The target is thioredoxin.

Target sequence: MEGKNTLPDNPGVPINLTDENFEEALKKYNVIVVDFWASWCMPCKMIAPVVENLAKKLQGKVVFGKLNVDECSGIPAKFNIMSIPTLIVFKNGSAADTFIGAMPEHVLEEKILAVIGD

Starting nanobody, numbered sequentially along the chain: EVQLVESGGGLVQPGGSLRLSCAASGREEIFRLMAWYRQAPGKGRELVAGISKNGITSYADSVKGRFTISRDNAKNTLYLQMNSLRPEDTAVYYCAARDTGSSDHDGPFDEDYDYWGQGTLVTVSS

Computed backbone of the complex, before any changes:
Amino acid sequence: MEGKNTLPDNPGVPINLTDENFEEALKKYNVIVVDFWASWCMPCKMIAPVVENLAKKLQGKVVFGKLNVDECSGIPAKFNIMSIPTLIVFKNGSAADTFIGAMPEHVLEEKILAVIGD
Amino acid sequence: EVQLVESGGGLVQPGGSLRLSCAASGREEIFRLMAWYRQAPGKGRELVAGISKNGITSYADSVKGRFTISRDNAKNTLYLQMNSLRPEDTAVYYCAARDTGSSDHDGPFDEDYDYWGQGTLVTVSS
């Protein structure tokens, strides 16, 4: 069958992104924030609950995805990911802003909403 | 026998800079992951920065923008450039490395690292 794959229509939790489904996610979701992370990255683990909370809070407005840079090399290289955590806000398939490092939930929310022009 | 030896510590005034080095010996293969940890008096050991063999880095929030981790794979040497030093950066700094192998415990904690140096003292004081 065609590419009606495993990407959910309206997720309220961060979705797993890989080199294989990334471009489909950019086409499917008008606004998606991608969290580039690795298991050895302590600040990545510190912001994981922030990303989970925002995925629930902003469900229907902003989709969140997580991409493990130790398991995927293609997309991290394409976007020149050199430090983690890095979050990129994609708006209508294009990178709109990039945030590097961990931050409190309210700060991240403000930055994301500012990018999408709420 | 793998050994990690730190150097470059010392006494520096607030706002100053230091560059730490960690020379690895006892093997030719580069480590998958290397990191700097630090331990201030009366505190637990904390991760300062990590770097993969592919050069992807991660920094503790308290040092981001001021410290730069790097590695020279040809020399099997890890570096930490510390700028804009503050009194709270005073600590013993440790080099740590993880060998290639099973990743069952591939976390960010000190028990996840296989090799450790003896430490180098950094004191930031007037």

All structures and outcomes here are computed predictions, and none has been tested by experiment.

The first candidate carries the binder mutation Ile56Trp, which is predicted to destabilize the complex severely. In the starting design, Ile56 in CDR2 rests against target Val69 and Ile84. With tryptophan there, the nanobody cannot be placed reliably on the target. The large indole ring probably does not fit a hydrophobic patch that accommodates isoleucine. The starting design remains the incumbent, the best design so far.

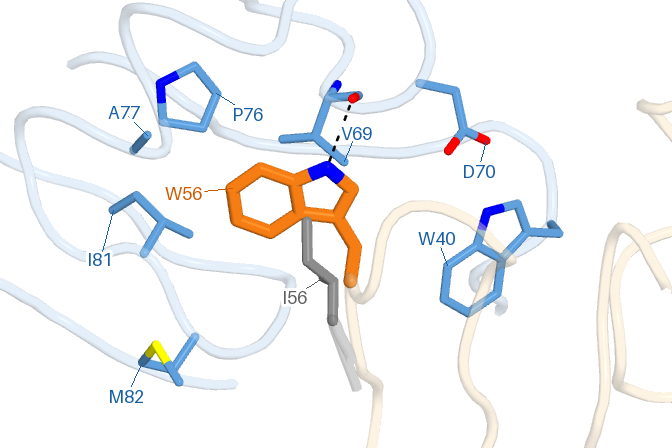
Ile56Trp, with the old side chain in gray, the new one in orange and target residues, including Val69, Pro76 and Ile81, in blue. In every panel, a dashed line is a polar contact in that particular model; only those that persist from model to model count as bonds in the text.

Ser58Ile, also in CDR2, is computed to be very unfavorable. Binder Ser58 nestles against target Trp40, Cys41 and Ile84 and hydrogen bonds to the backbone of that isoleucine. The mutant has no well-defined binding mode. It lacks the hydroxyl, but the likelier problem is a bulkier, branched side chain in a tight space.

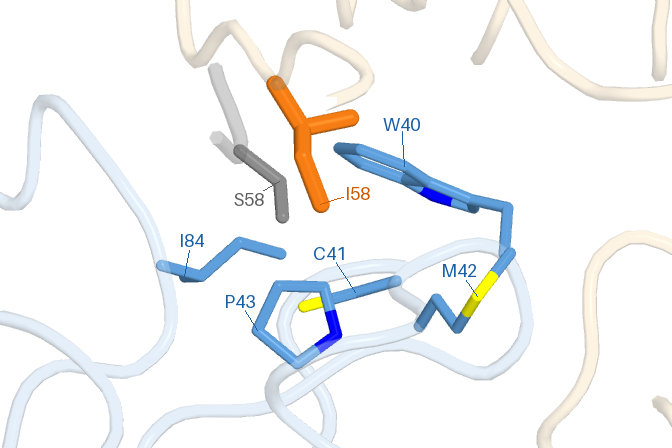
Ser58Ile beside target Trp40, Cys41, Pro43 and Ile84.

With Pro108Glu in CDR3, predicted affinity is higher, and this candidate becomes the incumbent. The proline only grazes target Ser39, and the glutamate only grazes target Trp37 and Ser39. These contacts do not explain the gain, though removing proline's backbone restraint may let the loop settle more comfortably.

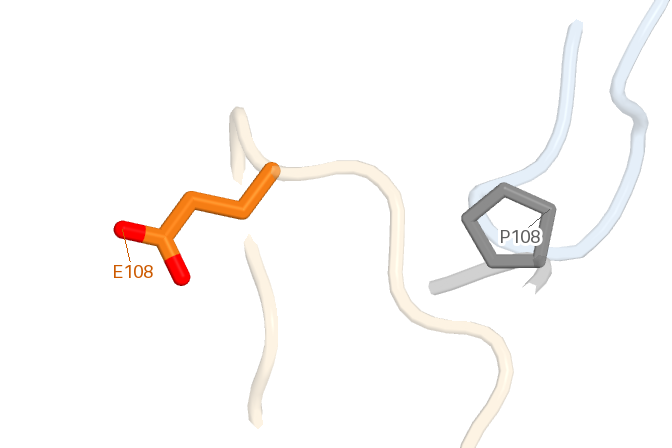
Pro108Glu, with the old binder laid onto the new pose and no target residue near enough to draw.

Ser58Tyr is predicted to weaken binding greatly. Where serine fits against target Trp40, Cys41 and Ile84, tyrosine leaves the complex without a dependable arrangement. Tyrosine keeps a hydroxyl but carries it at the far end of an aromatic ring, so crowding is again the plausible cause.

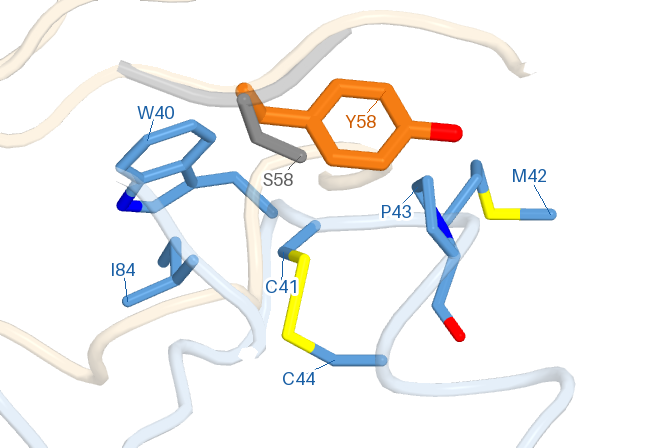
Ser58Tyr laid onto the earlier pose, with target Trp40, Cys41, Pro43 and Ile84.

The next candidate, Arg98Phe + Phe109Val in CDR3, has a strongly negative predicted effect. Binder Arg98 merely brushes target Ser39, whereas binder Phe109 spreads across target Trp37, Ser39, Cys44, Lys45 and Ala48. The mutant's position on the target is uncertain. Valine is probably too small to replace the ring, although the two mutations cannot be judged separately.

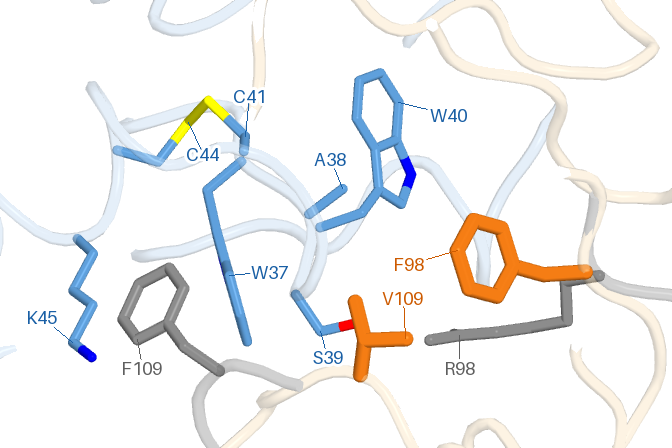
Arg98Phe + Phe109Val laid onto the earlier pose, with target Trp37, Ser39, Cys44 and Lys45.

For Tyr113Phe in CDR3, predicted affinity is lower. The tyrosine makes a glancing contact with target Trp40, and the phenylalanine makes no lasting contact. So faint an interaction explains little; the missing hydroxyl may instead help hold the loop in shape.

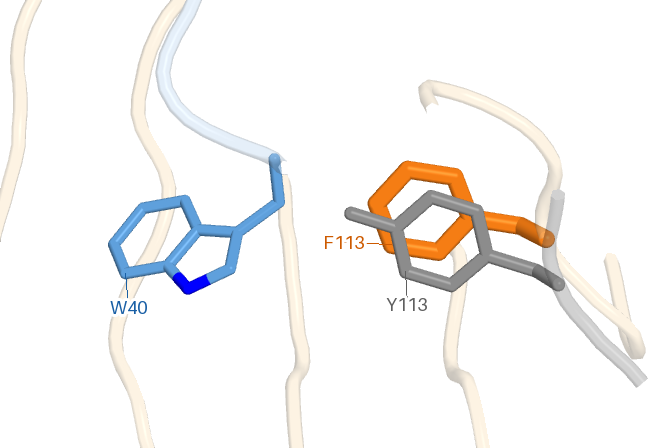
Tyr113Phe near target Trp40.

His105Ser leaves predicted affinity essentially unchanged. Neither side chain at this CDR3 position engages the target consistently, which fits the neutral result. The mutation is not carried forward.

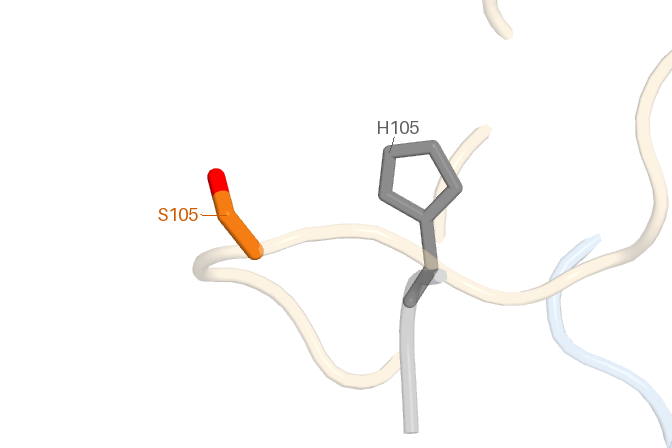
His105Ser, with the old binder laid onto the new pose and no target residue within drawing range.

Ser58Gly + Asp106Glu is predicted to destabilize the complex markedly. Glycine removes the side chain that meets target Trp40, Cys41 and Ile84, and may loosen the CDR2 backbone. In CDR3, Asp106 lies near the like charge of target Glu71, and glutamate keeps that charge on a longer arm. No trustworthy binding geometry emerges, and either mutation could be responsible.

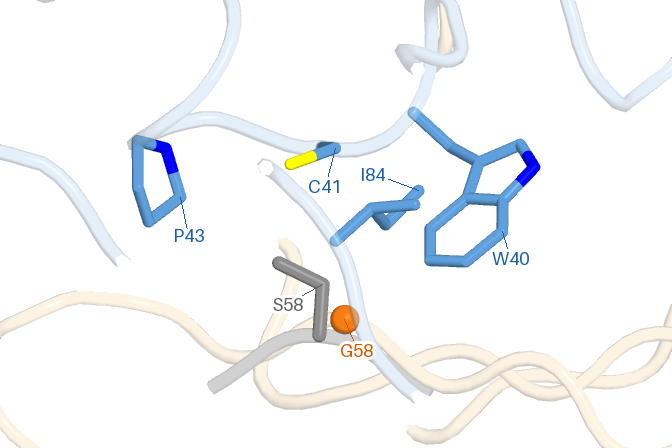
Ser58Gly with target Trp40, Cys41, Pro43 and Ile84.

The CDR3 pair Gly107Ser + Phe109Ile is computed to be unfavorable. Binder position 107 loses its light touch on target Trp37, and the broad footprint of Phe109 shrinks to a marginal contact with target Lys45. Elsewhere, binder Leu47 and Glu111 come away from target Met42, and binder Asp110 loses its backbone hydrogen bond with target Ser39. This suggests a shifted loop, whether from losing the flat ring, the flexible glycine or both.

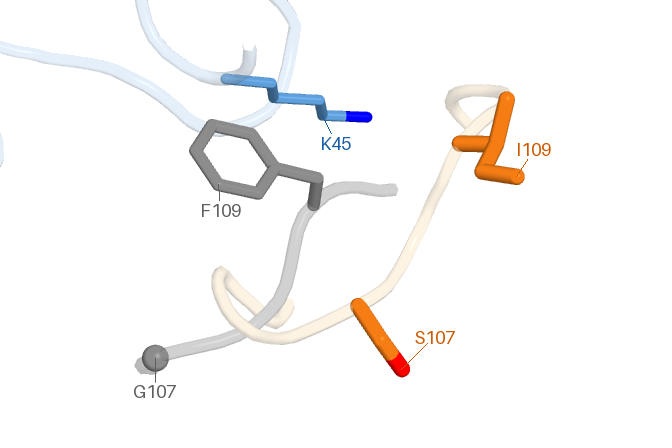
Gly107Ser + Phe109Ile near target Lys45, with the old binder laid onto the new pose.

Predicted affinity is far lower for Asp106Leu + Asp110Leu, both in CDR3. The first mutation removes a negative charge near target Glu71, which might seem helpful. The second alters the residue whose backbone bonds to that of target Ser39. Leucine could make the same bond, yet the nanobody no longer docks convincingly. Two hydrophobic replacements in a polar loop may change its conformation.

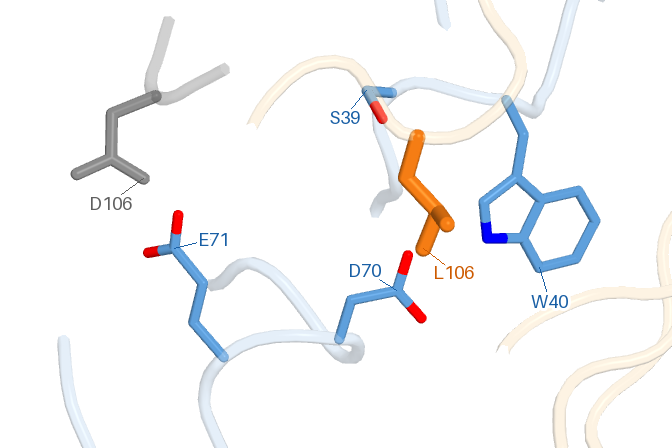
Asp106Leu laid onto the earlier pose, with target Ser39, Trp40, Asp70 and Glu71.

Ser52Leu + Ser58Ala, both in CDR2, is predicted to strengthen binding greatly. Binder Ser52 hardly reaches target Trp40 and Asp70, while leucine lies against both and against target Val69. Binder Ala58 gives up serine's hydrogen bond but still fits against target Trp40, Cys41 and Ile84. Binder Arg98 gains a salt bridge to target Asp70, although binder Leu47 leaves target Met42 and binder Phe109 leaves target Trp37 and Ser39.

Better hydrophobic burial around target Trp40 is a reasonable explanation, but neither mutation can be credited alone. The result does suggest that position 58 can do without a hydroxyl. Both mutations join Pro108Glu in the new incumbent.

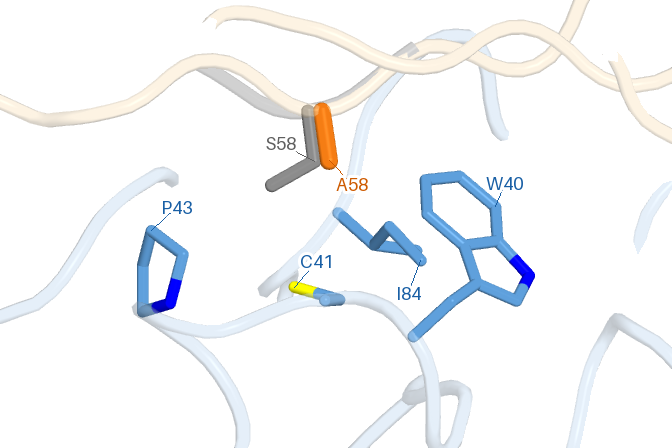
Ser58Ala with target Trp40, Cys41, Pro43 and Ile84.

The predicted effect of Leu52Asp + Arg98Thr is strongly negative. In the incumbent, Leu52 covers target Trp40, Val69 and Asp70, and Arg98 pairs with that same aspartate. The mutant finds no reliable orientation. Placing a carboxylate against a hydrophobic patch and beside another acid is probably costly, while the share due to threonine, which cannot form the salt bridge, is unknown.

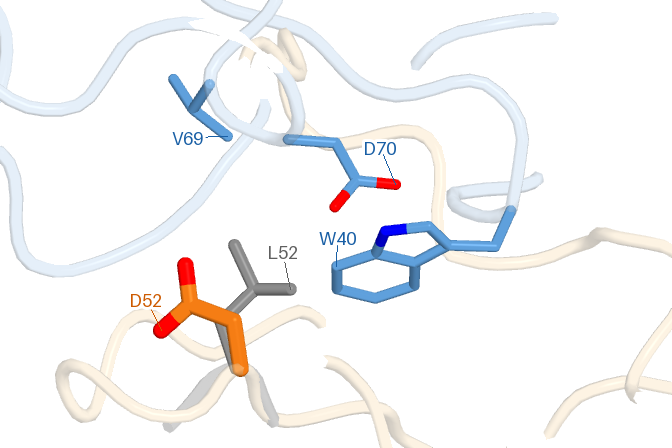
Leu52Asp laid onto the earlier pose, with target Trp40, Val69 and Asp70.

Arg98Tyr on its own is computed to be highly unfavorable. The salt bridge to target Asp70 disappears and tyrosine forms no persistent contact in its place, although binder Phe109 gains contact with target Trp40. The contacts alone do not establish the cause; one possibility is that a rigid ring at the base of CDR3 displaces the loop.

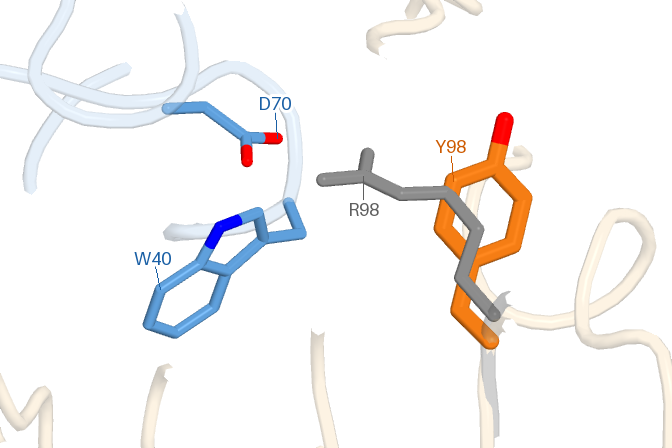
Arg98Tyr with target Trp40 and Asp70.

Arg98Ser is predicted to stabilize the complex, and it is added to the incumbent. Serine also forfeits the salt bridge and has no lasting contact with the target, so that loss alone cannot account for the tyrosine result. Here binder Phe109 gains packing against target Trp37, Ser39 and Cys44. A small residue at position 98 may give CDR3 room to seat this ring.

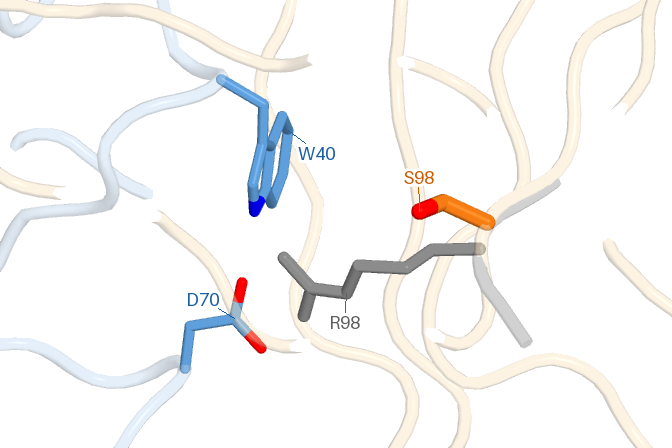
Arg98Ser with target Trp40 and Asp70.

With Arg32Lys + Thr57Ile, predicted affinity is lower. In CDR1, Arg32 lies against target Asp70 and forms a salt bridge with it; lysine stays in contact but hydrogen bonds to its backbone instead. In CDR2, Ile57 keeps the backbone pairing with target Met82 and Ile84 but loses threonine's side-chain hydrogen bond to the Met82 backbone. Binder Leu52 also parts from target Asp70, and binder Phe109 from target Trp37 and Ser39. Either altered polar interaction could contribute.

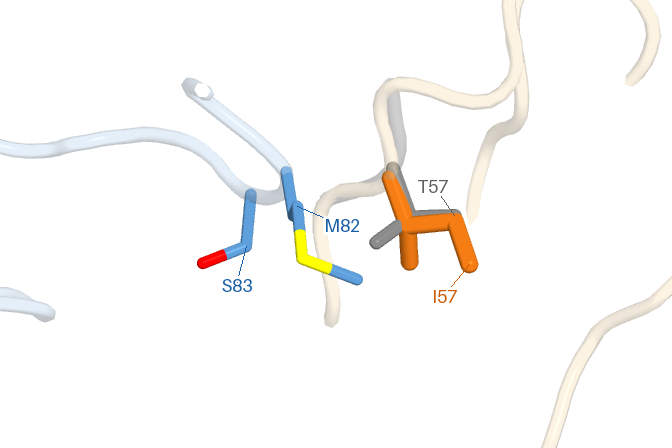
Thr57Ile beside target Met82 and Ser83.

Ser102Val in CDR3 is predicted to weaken binding. Serine sits against target Asp70, whereas valine scarcely reaches it. A small polar side chain is probably a better neighbor for a carboxylate than a branched hydrocarbon is.

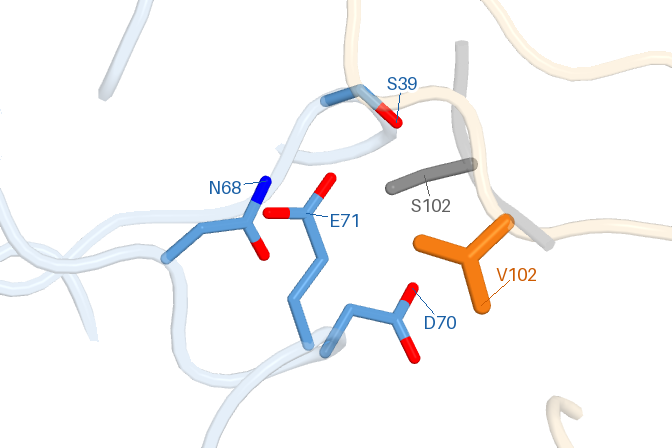
Ser102Val with target Ser39, Asn68, Asp70 and Glu71.

The best design overall carries Ser52Leu + Ser58Ala + Arg98Ser + Pro108Glu. Its predicted affinity is much higher than that of the starting nanobody, and its interface is modelled with confidence.

Final sequence: EVQLVESGGGLVQPGGSLRLSCAASGREEIFRLMAWYRQAPGKGRELVAGILKNGITAYADSVKGRFTISRDNAKNTLYLQMNSLRPEDTAVYYCAASDTGSSDHDGEFDEDYDYWGQGTLVTVSS

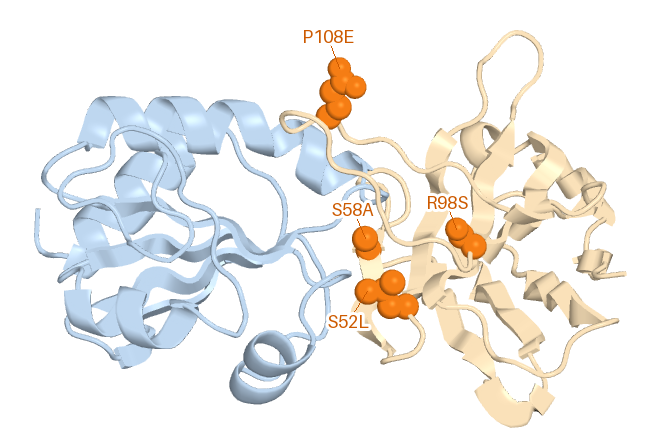
The whole final complex, with the target in pale blue, the binder in pale orange and the side chains that differ from the start as orange spheres.

Against thioredoxin, the predictions favor a binder whose CDR2 closely fits the hydrophobic surface around target Trp40, Val69 and Ile84. That means medium-sized aliphatic side chains at binder positions 52 and 56, supported by binder Leu33 on target Trp40 and framework Leu47 on target Met42. Binder position 58 is best kept small, with alanine alongside Leu52 the preferred combination. Binder Thr57 supplies hydrogen bonds to the target backbone through both its own backbone and its hydroxyl.

Around target Asp70, the predictions favor arginine at binder position 32 and serine at 102. In CDR3 they favor an aromatic Phe109 lying across the target surface that includes Trp37, Cys44 and Ala48, together with serine at 98, glutamate at 108 and tyrosine at 113, which probably act through loop shape.

The changes to avoid in the binder are bulk at 58, large rings at 56 or 98, and valine at 102. Paired mutations also argue, less directly, against an acid at 52, glycine at 58, aliphatic replacements for Phe109, and leucines at 106 and 110. A hydrogen bond or salt bridge can be worth giving up when the modelled packing improves.